A binder for this site on CsuC, a chaperone of the type 1 pilus usher pathway in Gammaproteobacteria, faced a mixed chemical problem. The strands and adjoining loops of the site exposed phenylalanine, valine, leucine and proline among polar and charged groups. Covering nonpolar surface is generally favorable, but a polar group stripped of water in the process needs a new partner. A series of nanobody mutants was ranked against this surface, each compared with the baseline, the best design up to that point. All structures and changes in binding were computational predictions rather than experimental observations.

The target sequence was: MKIFTKALFLSLFTLLPSAALCGQLTVSPLIMKMSPSQPNAAYKLKNGSSQDGFYQIQLFAWEQGDDGENRLLQQDDLIITPPVTLIPGNEEQLVRVIQKNPQPSDSEKSYRLVISEVPDTESDQGANLKVLLRMSLPLFVGTPEQNHTLSVSLQDGTLRIRNTGTAHARVSNAYWQAPNQDKKFAIQEGLVGYVLPGRELLLPIETVPAESTVASFSASINGTPFTLLVKDSPK

The starting nanobody was: EVQLVESGGGLVQPGRSLTLSCAASGFTVSDYLMGWYRQAPGKQRELVAAIQGDRTAYADSVKGRFTISRDNAKNSIYLQMNSLRPEDTALYYCAAFDSPTELDYWGQGTQVTVSS

The two are predicted to dock like this:
């Protein structure tokens, strides 16, 4: 006589195991500025998680290539201490930066502080999802007399923002405008990029309306609004 | 006054093991974050392993093969290196990091060479 076999589809609701690790580290300041007359500085690293964490701290020279690539290079100008630290949960650590031979230079020097979480033995055993912290923060050594000097040109639908000055330009909230028009055509909200002394930032723009000409470029440069006339490249 | 003296380096074949030792004087190793670093020719110095208290951490390139340990009675740290590879060839440094004073101490280094 008939046997009713009902296939019970058990919906497997797998809860992924929550890793107990949370890579919440706050660093202050997020942008470090030093001068030869102020050869020492300190970061404050705060572990906002309840778990202890090992962190490696490295300091590299920062170079922008002609291809727009950021490169981190070995440097002997600055000492970072400590280069590795255990920060207990909810505690803080100071990290010092010391200029070995502070002296003026023609242009501002640029560096990156890299803070990397190093997993310890206790955190490694779970085979769980975990997020390891890595931060790369700008550090500049310069003087108040050093400034950016920006010019903008358009070539083949790409804005070229050139810095012929002696200090970096942090570019954010960029837009363009046509001649004698109030309408703003957004390029990018928030951080666009940095232009180090003597370098360029290449910024492709979306299709320009057929009856429009790119006349000006506007952005926040190091927190201050700027508007620059756009120069066309030769035909 | 503070000294860190590494020992136990040498020439070994791939797949073999080696133990490095670091004897400290002028301070107590259990009071510090202690570490092993290495530097191959033409490369940057890199962290290999660190120990503070009963907590340890390792670089990805050595995890599972190397073990850092501390012997408080001998005021020393060790690096047990198993399954050695040619890319482990480097000058190995013992280091101590004093968080309160932010002073770093380094040994002179011991050479490890892994080749056929």
């Amino acid at each position: 006589m008939k046997i009713f076999t009902k296939a019970l589809f058990l919906s497997l609701f797998t809860l992924l195991p929550s890793a107990a690790l949370c890579g919440q580290l706050t660093v202050s300041p997020l942008i470090m500025k030093m001068s030869p007359s102020q050869p020492n500085a300190a970061y404050k690293l705060k572990n906002g998680s309840s778990q202890d964490g090992f962190y490696q701290i490295q300091l590299f020279a920062w170079e922008q290539g002609d291809d727009g690539e950021n490169r981190l290079l070995q440097q002997d100008d600055l000492i970072i201490t400590p280069p590795v630290t255990l920060i207990p949960g909810n505690e803080e650590q100071l990290v010092r930066v010391i200029q070995k031979n502070p002296q003026p230079s023609d242009s501002e020097k640029s560096y990156r502080l890299v803070i990397s979480e190093v997993p310890d033995t206790e955190s490694d055993q779970g085979a769980n999802l975990k997020v390891l912290l890595r931060m790369s923060l700008p550090l500049f050594v310069g003087t108040p007399e050093q400034n950016h000097t920006l010019s903008v040109s358009l070539q083949d639908g790409t804005l070229r923002i050139r810095n012929t000055g002696t200090a970096h330009a942090r570019v954010s909230n960029a837009y363009w405008q046509a001649p004698n028009q109030d309408k703003k055509f957004a390029i990018q909200e928030g951080l666009v990029g940095y232009v180090l002394p003597g370098r360029e930032l290449l910024l492709p723009i979306e299709t320009v309306p057929a009856e429009s000409t790119v006349a000006s470029f506007s952005a926040s440069i190091n927190g201050t609004p700027f508007t620059l006339l756009v120069k066309d490249s030769p035909k | 006054e503070v000294q860190l003296v590494e020992s136990g380096g040498g020439l070994v074949q791939p797949g073999r093991s080696l133990t490095l030792s670091c004897a400290a004087s002028g301070f107590t190793v259990s009071d510090y974050l202690m570490g092993w670093y290495r530097q191959a020719p033409g490369k940057q110095r890199e962290l290999v392993a660190a120990i503070q208290g009963d907590r340890t951490a390792y670089a990805d390139s050595v995890k599972g093969r190397f073990t850092i340990s501390r012997d408080n009675a001998k005021n020393s740290i060790y690096l047990q290196m198993n399954s050695l590879r040619p890319e482990d060839t480097a000058l190995y440094y013992c280091a101590a990091f004093d968080s309160p004073t932010e002073l770093d101490y380094w040994g002179q280094g011991t050479q490890v060479t892994v080749s056929s």

Residues were numbered sequentially along each chain, not by an antibody scheme.

## Mutant 1: D104→W

In the starting nanobody, D104 of CDR3 formed a hydrogen bond with target T81. With D104→W, predicted binding was weaker, and the baseline was kept. The mutant could not be placed reliably on the target, so its contacts were unknown. Exchanging a small hydrogen-bond acceptor for a bulky indole plausibly cost the link to T81.

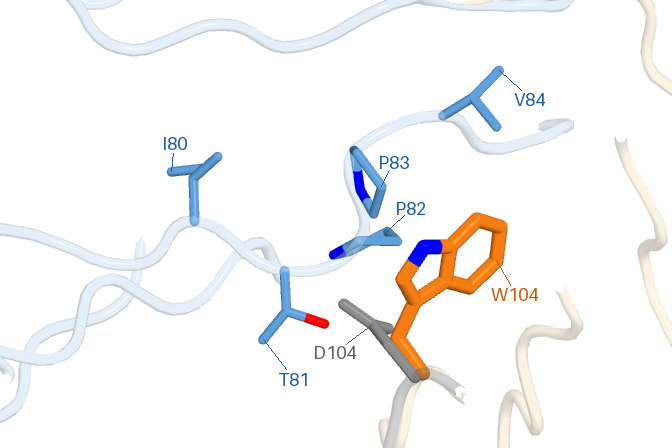
D104→W beside target residues I80 to V84, with the old side chain gray, the new one orange and the target's residues blue. The close-ups each come from a single predicted structure, whose polar contacts are dashed; the text counts only contacts that most of the models share.

## Mutant 2: Q52→F + T56→Y

This pair put aromatic rings into CDR2, where Q52 had rested against target L86 and T56 had hydrogen-bonded to target T121, partly backbone to backbone. Predicted binding weakened, and neither substitution was retained. No dependable structure emerged. The rings may have suited the space less well than the smaller polar residues, but their effects could not be separated.

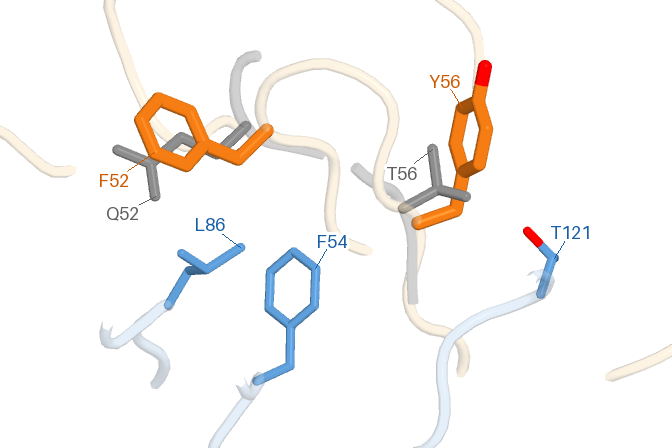
Q52→F + T56→Y with target F54, L86 and T121.

## Mutant 3: F97→T

F97 of CDR3 lay against target P83 and V84. Replacing it with threonine left predicted binding essentially unchanged, and phenylalanine stayed in the baseline. T97 still reached P83 but not V84. Elsewhere, binder Q44 met target F60 and binder D98 bonded to target T85, while other contacts lapsed, including the bond from binder S99 to target Q93. These gains and losses may have offset one another.

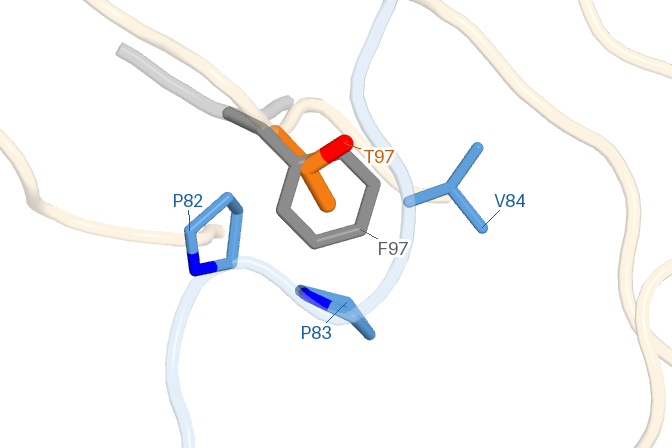
F97→T next to target P82, P83 and V84.

## Mutant 4: R55→Y + T101→Q

R55 of CDR2 formed salt bridges with target D52, D120 and E122 and leaned on target F54, whereas T101 of CDR3 had no persistent partner. The mutant carrying tyrosine and glutamine at these positions was predicted to bind much more weakly and was set aside. Its geometry was uncertain. Removal of a positive charge from an acidic cluster seemed the likelier cause, although that substitution was not tested alone.

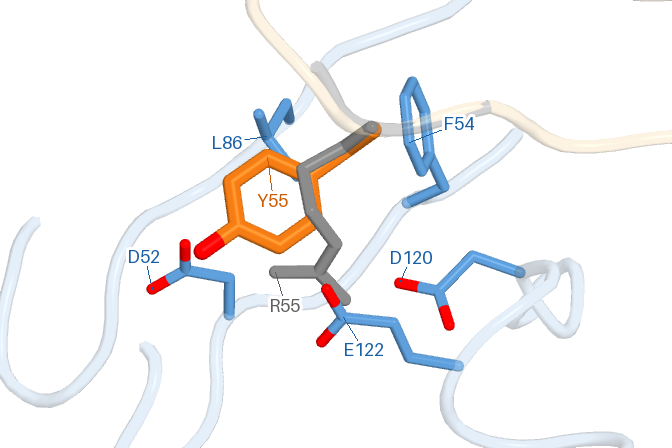
R55→Y laid onto the baseline's pose, among target D52, F54, L86, D120 and E122.

## Mutant 5: A57→L + Y58→I

Leucine replaced A57 of CDR2, whose small side chain sat against target F54, V118 and D120. Isoleucine replaced the neighboring Y58, which only grazed target V118, P119 and T121. Much weaker predicted binding followed, so the baseline stood. There was no trustworthy complex to inspect. Crowding at position 57 was a reasonable explanation, but loss of the tyrosine may also have mattered.

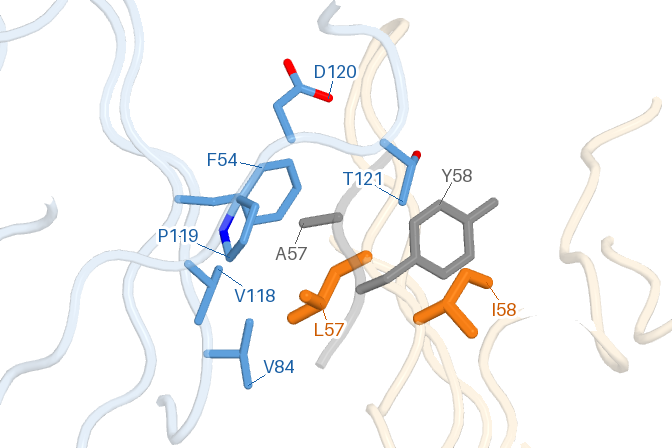
A57→L + Y58→I with target F54, V84 and V118 to T121.

## Mutant 6: E102→Y

E102 of CDR3 lay alongside target R96 and formed a salt bridge with it. E102→Y strengthened predicted binding, and this mutant became the baseline. The tyrosine remained against R96 and also covered target P82 and L94. An aromatic ring can lie along an arginine while burying nearby nonpolar surface, which apparently outweighed the lost charge pair.

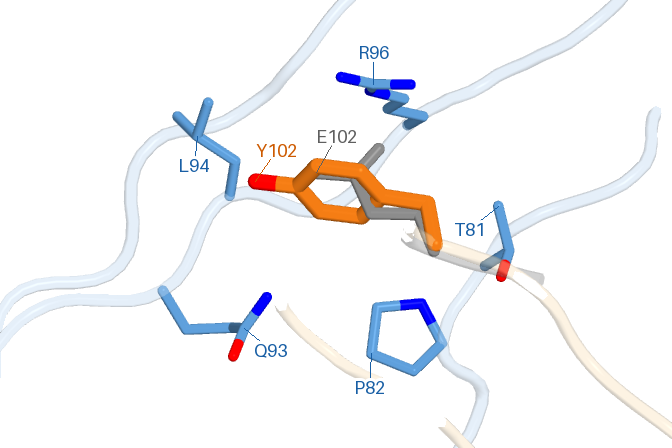
E102→Y near target P82, L94 and R96.

## Mutant 7: R55→K + A57→P

In the new baseline, binder R55 paired with target D52 and D120 and touched F54 and E122, while binder A57 contacted target F54 and V118. With lysine and proline in their places, predicted binding was far weaker, and the pair was dropped. The binding mode was unresolved. Lysine preserved the charge but not arginine's broad hydrogen-bonding group, and proline constrained the backbone; either might have disturbed CDR2.

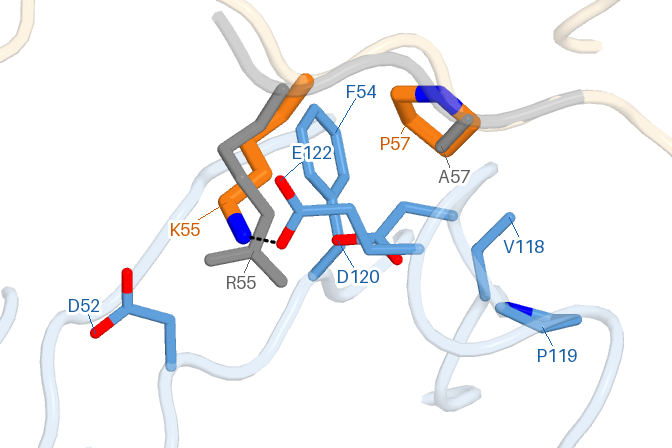
R55→K + A57→P among target D52, F54, V118, D120 and E122.

## Mutant 8: Q52→W + T101→E

Tryptophan took the place of binder Q52, next to target L86, and glutamate that of T101, which made no lasting contact. The result was weaker predicted binding and an unchanged baseline. W52 contacted target F54 as well as L86, and E101 stayed unengaged. However, binder L33 lost target L86, and binder S99 lost its bond to target Q93. The indole may have displaced existing packing, though an effect of the added negative charge could not be excluded.

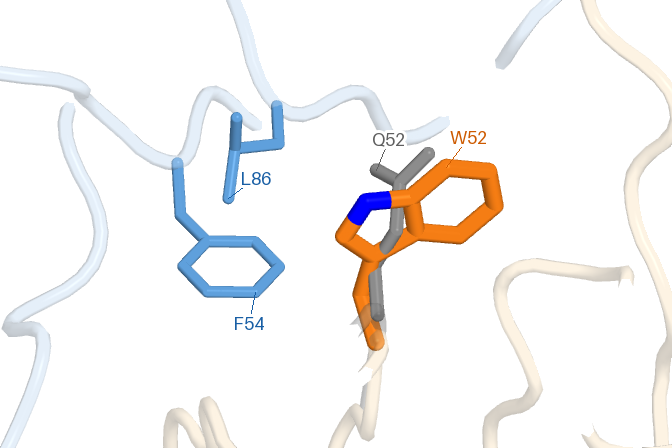
Q52→W beside target F54 and L86.

## Mutant 9: F97→W

F97→W enlarged the CDR3 ring that rested on target P83 and V84. Predicted binding became much weaker, and F97 was kept. The new contacts could not be assigned with confidence. Since the smaller threonine had been tolerated, this position probably had a size limit more than a need for an aromatic ring.

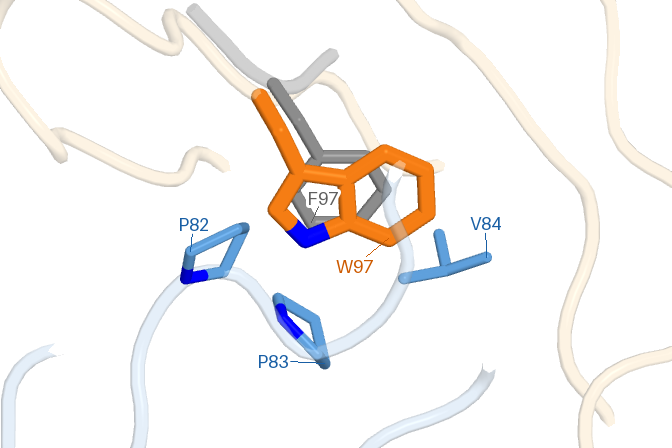
F97→W with target P82, P83 and V84.

## Mutant 10: T56→E + S99→W

These substitutions removed hydroxyl groups from the binder, in which T56 had hydrogen-bonded to target T121 and S99 to target Q93. Binding was predicted to be weaker, and neither was carried forward. E56 merely brushed target F54, D120 and T121, while W99 settled against target P82. The new nonpolar contact apparently did not repay the lost hydrogen bonds.

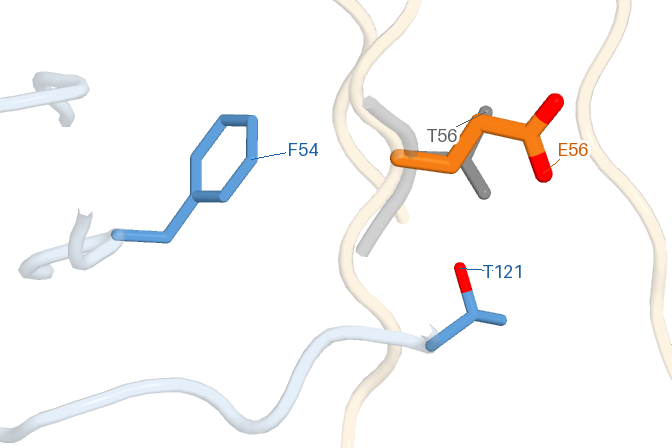
T56→E near target F54 and T121.

## Mutant 11: A57→V + Y102→N

Binder A57, adjacent to target F54 and V118, became valine, and Y102, spread over target P82, L94 and R96, became asparagine. Predicted binding was far weaker than for the baseline, which was retained. No reliable arrangement was obtained. Branching at position 57, loss of the ring at 102, or both could have been responsible.

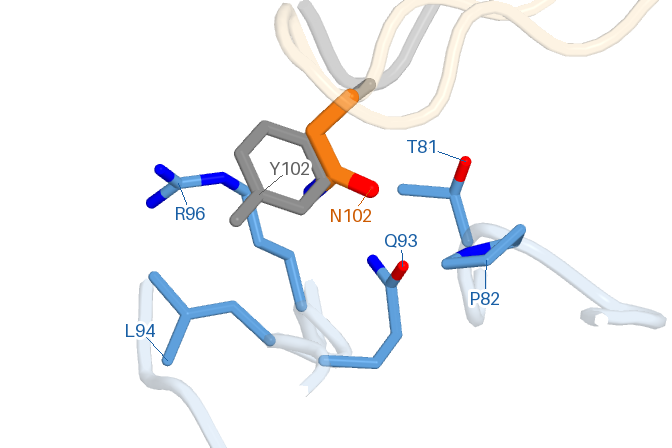
Y102→N beside target P82, L94 and R96.

## Mutant 12: S99→T + T101→R

Within CDR3, threonine replaced S99, the hydrogen-bond partner of target Q93, and arginine replaced the unengaged T101. Together they gave stronger predicted binding, and both entered the baseline. T99 only skimmed target P82, T85 and Q93, and R101 found no stable partner. Binder Y102 gained a hydrogen bond to the backbone of target L94, while binder L33 lost contact with target L86. The substituted residues' own contacts did not explain the gain, which may have reflected a shift in the loop.

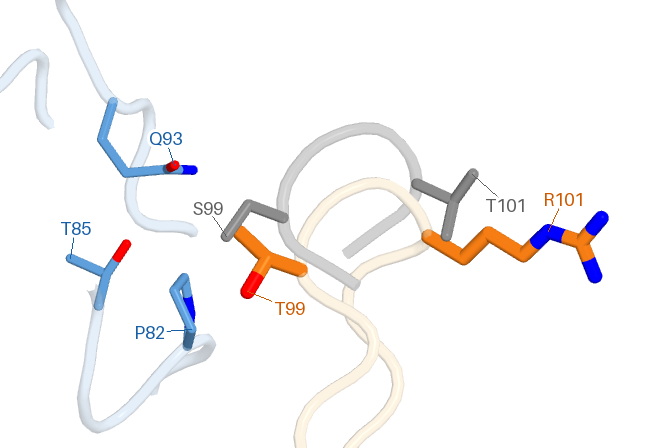
S99→T + T101→R with target P82, T85 and Q93.

## Mutant 13: A57→R

Binder A57, still against target F54 and V118, was changed on its own to arginine. Predicted binding weakened greatly, so alanine remained. R57 kept those contacts and added a salt bridge to target D120, but its neighbors suffered. Binder L47 lost target V118, binder R55 lost target F54, and the backbone bond between binder Y58 and target P119 disappeared. Accommodating the long side chain probably disrupted a close fit worth more than the salt bridge.

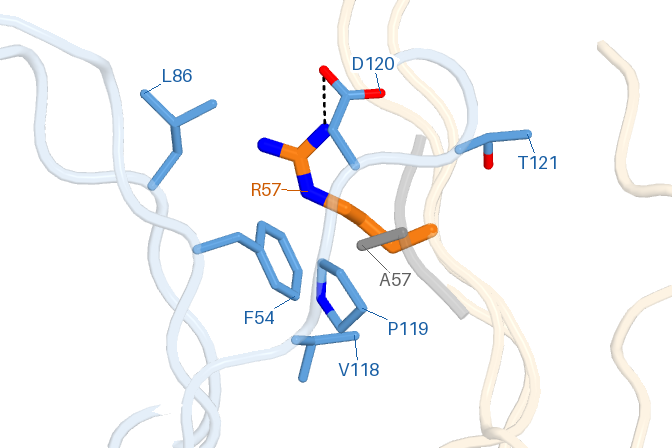
A57→R among target F54, V118, P119 and D120.

## Mutant 14: F97→L + Y102→Q

Leucine replaced binder F97, which contacted target P83 and V84. Glutamine replaced Y102, which covered target T81, P82, L94 and R96 and bonded to the L94 backbone. This mutant had much weaker predicted binding and was discarded. Its placement was too uncertain to interpret. The earlier tolerance of threonine at 97 pointed toward the lost ring at 102, without establishing it as the cause.

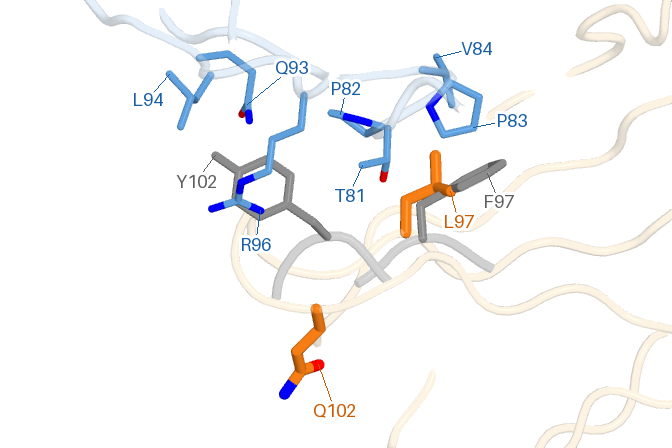
F97→L + Y102→Q with target T81 to V84, L94 and R96.

## Mutant 15: P100→R + Y102→F

P100 of CDR3, which had no consistent target contact, became arginine. Y102, bonded to the target L94 backbone and lying over T81, P82, L94 and R96, became phenylalanine. Predicted binding was stronger, making this the baseline. F102 preserved the packing without the hydrogen bond, suggesting that the hydroxyl was dispensable, and R100 did not steadily engage the target. Binder T99 now pressed against target P82 and T85 and made a backbone hydrogen bond with Q93, although links from binder L47 to target Q56 and from binder K63 to target D124 were lost. Removing proline may have let CDR3 settle closer, but neither substitution could be credited alone.

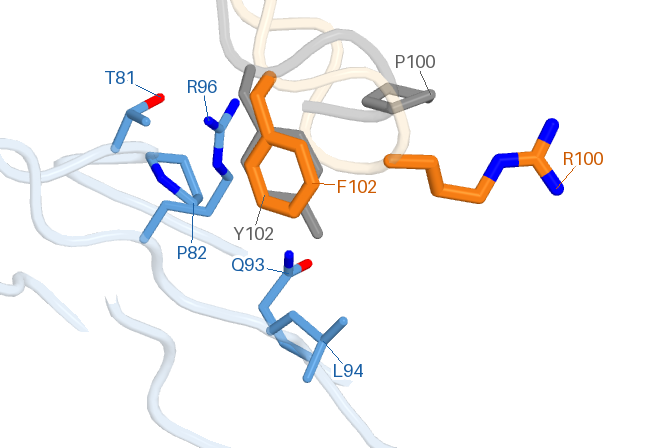
P100→R + Y102→F near target T81, P82, Q93, L94 and R96.

## Mutant 16: A57→G + F102→E

Glycine removed the methyl group of binder A57 from target F54 and V118, and glutamate replaced the F102 ring over target T81, P82, L94 and R96. Predicted binding was much weaker, and the baseline held. G57 scarcely reached target F54, V118 and P119. E102 restored the salt bridge with R96 and made a backbone hydrogen bond with T81, but no longer covered P82 or L94. Lost nonpolar packing at either or both positions was the probable cause.

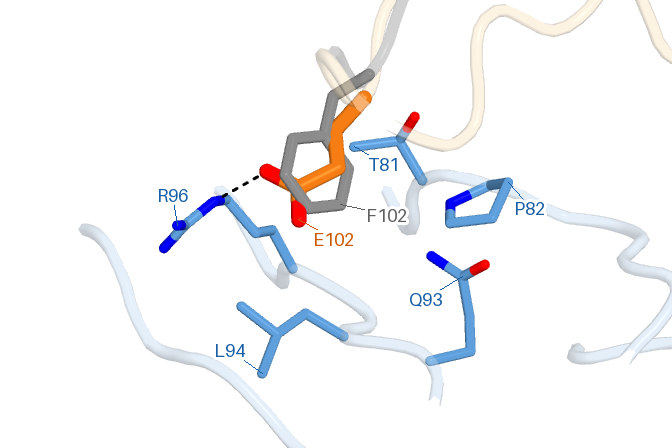
F102→E beside target T81, P82, L94 and R96.

## The resulting design and the demands of the site

Mutant 15 was the best design overall. It differed from the start by S99→T + P100→R + T101→R + E102→F, all in CDR3. Its predicted binding was far stronger than that of the start, and its interface was modelled with confidence.

Its sequence was: EVQLVESGGGLVQPGRSLTLSCAASGFTVSDYLMGWYRQAPGKQRELVAAIQGDRTAYADSVKGRFTISRDNAKNSIYLQMNSLRPEDTALYYCAAFDTRRFLDYWGQGTQVTVSS

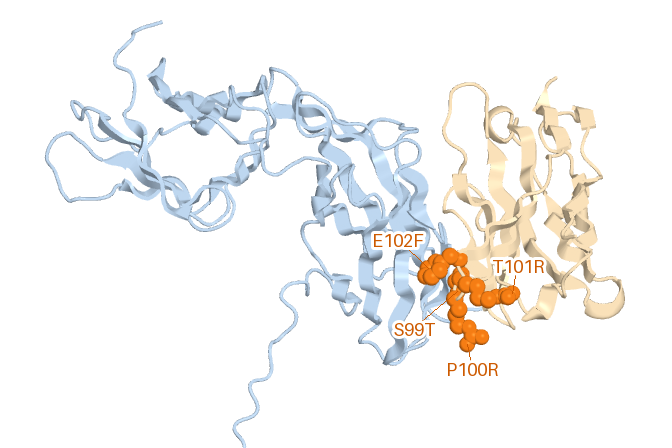
The whole final complex, with the target pale blue, the binder pale orange and the side chains that differed from the start as orange spheres.

The predictions favored an aromatic ring at binder position 102, tyrosine or phenylalanine, over target P82, L94 and R96. They also favored alanine at 57, against target F54 and V118. Every mutant with a larger or smaller residue there was predicted to bind much more weakly, though only arginine was tested alone. Binder L33, L47, A50 and F97 supplied further nonpolar contact, with position 97 tolerating threonine but not tryptophan.

Around this packing, the favored designs kept binder R55 against target D52 and D120, Q52 against L86, and small polar residues for hydrogen bonds: T56 to target T121, serine or threonine at 99 to target Q93, and D104 to target T81. Apart from D104, these preferences rested on paired substitutions, as did the case for arginines at 100 and 101, which had no steady contacts. The predictions argued against bulky aromatics at the polar positions, against any change to the close fit at 57, and against accepting a salt bridge at the expense of nonpolar packing.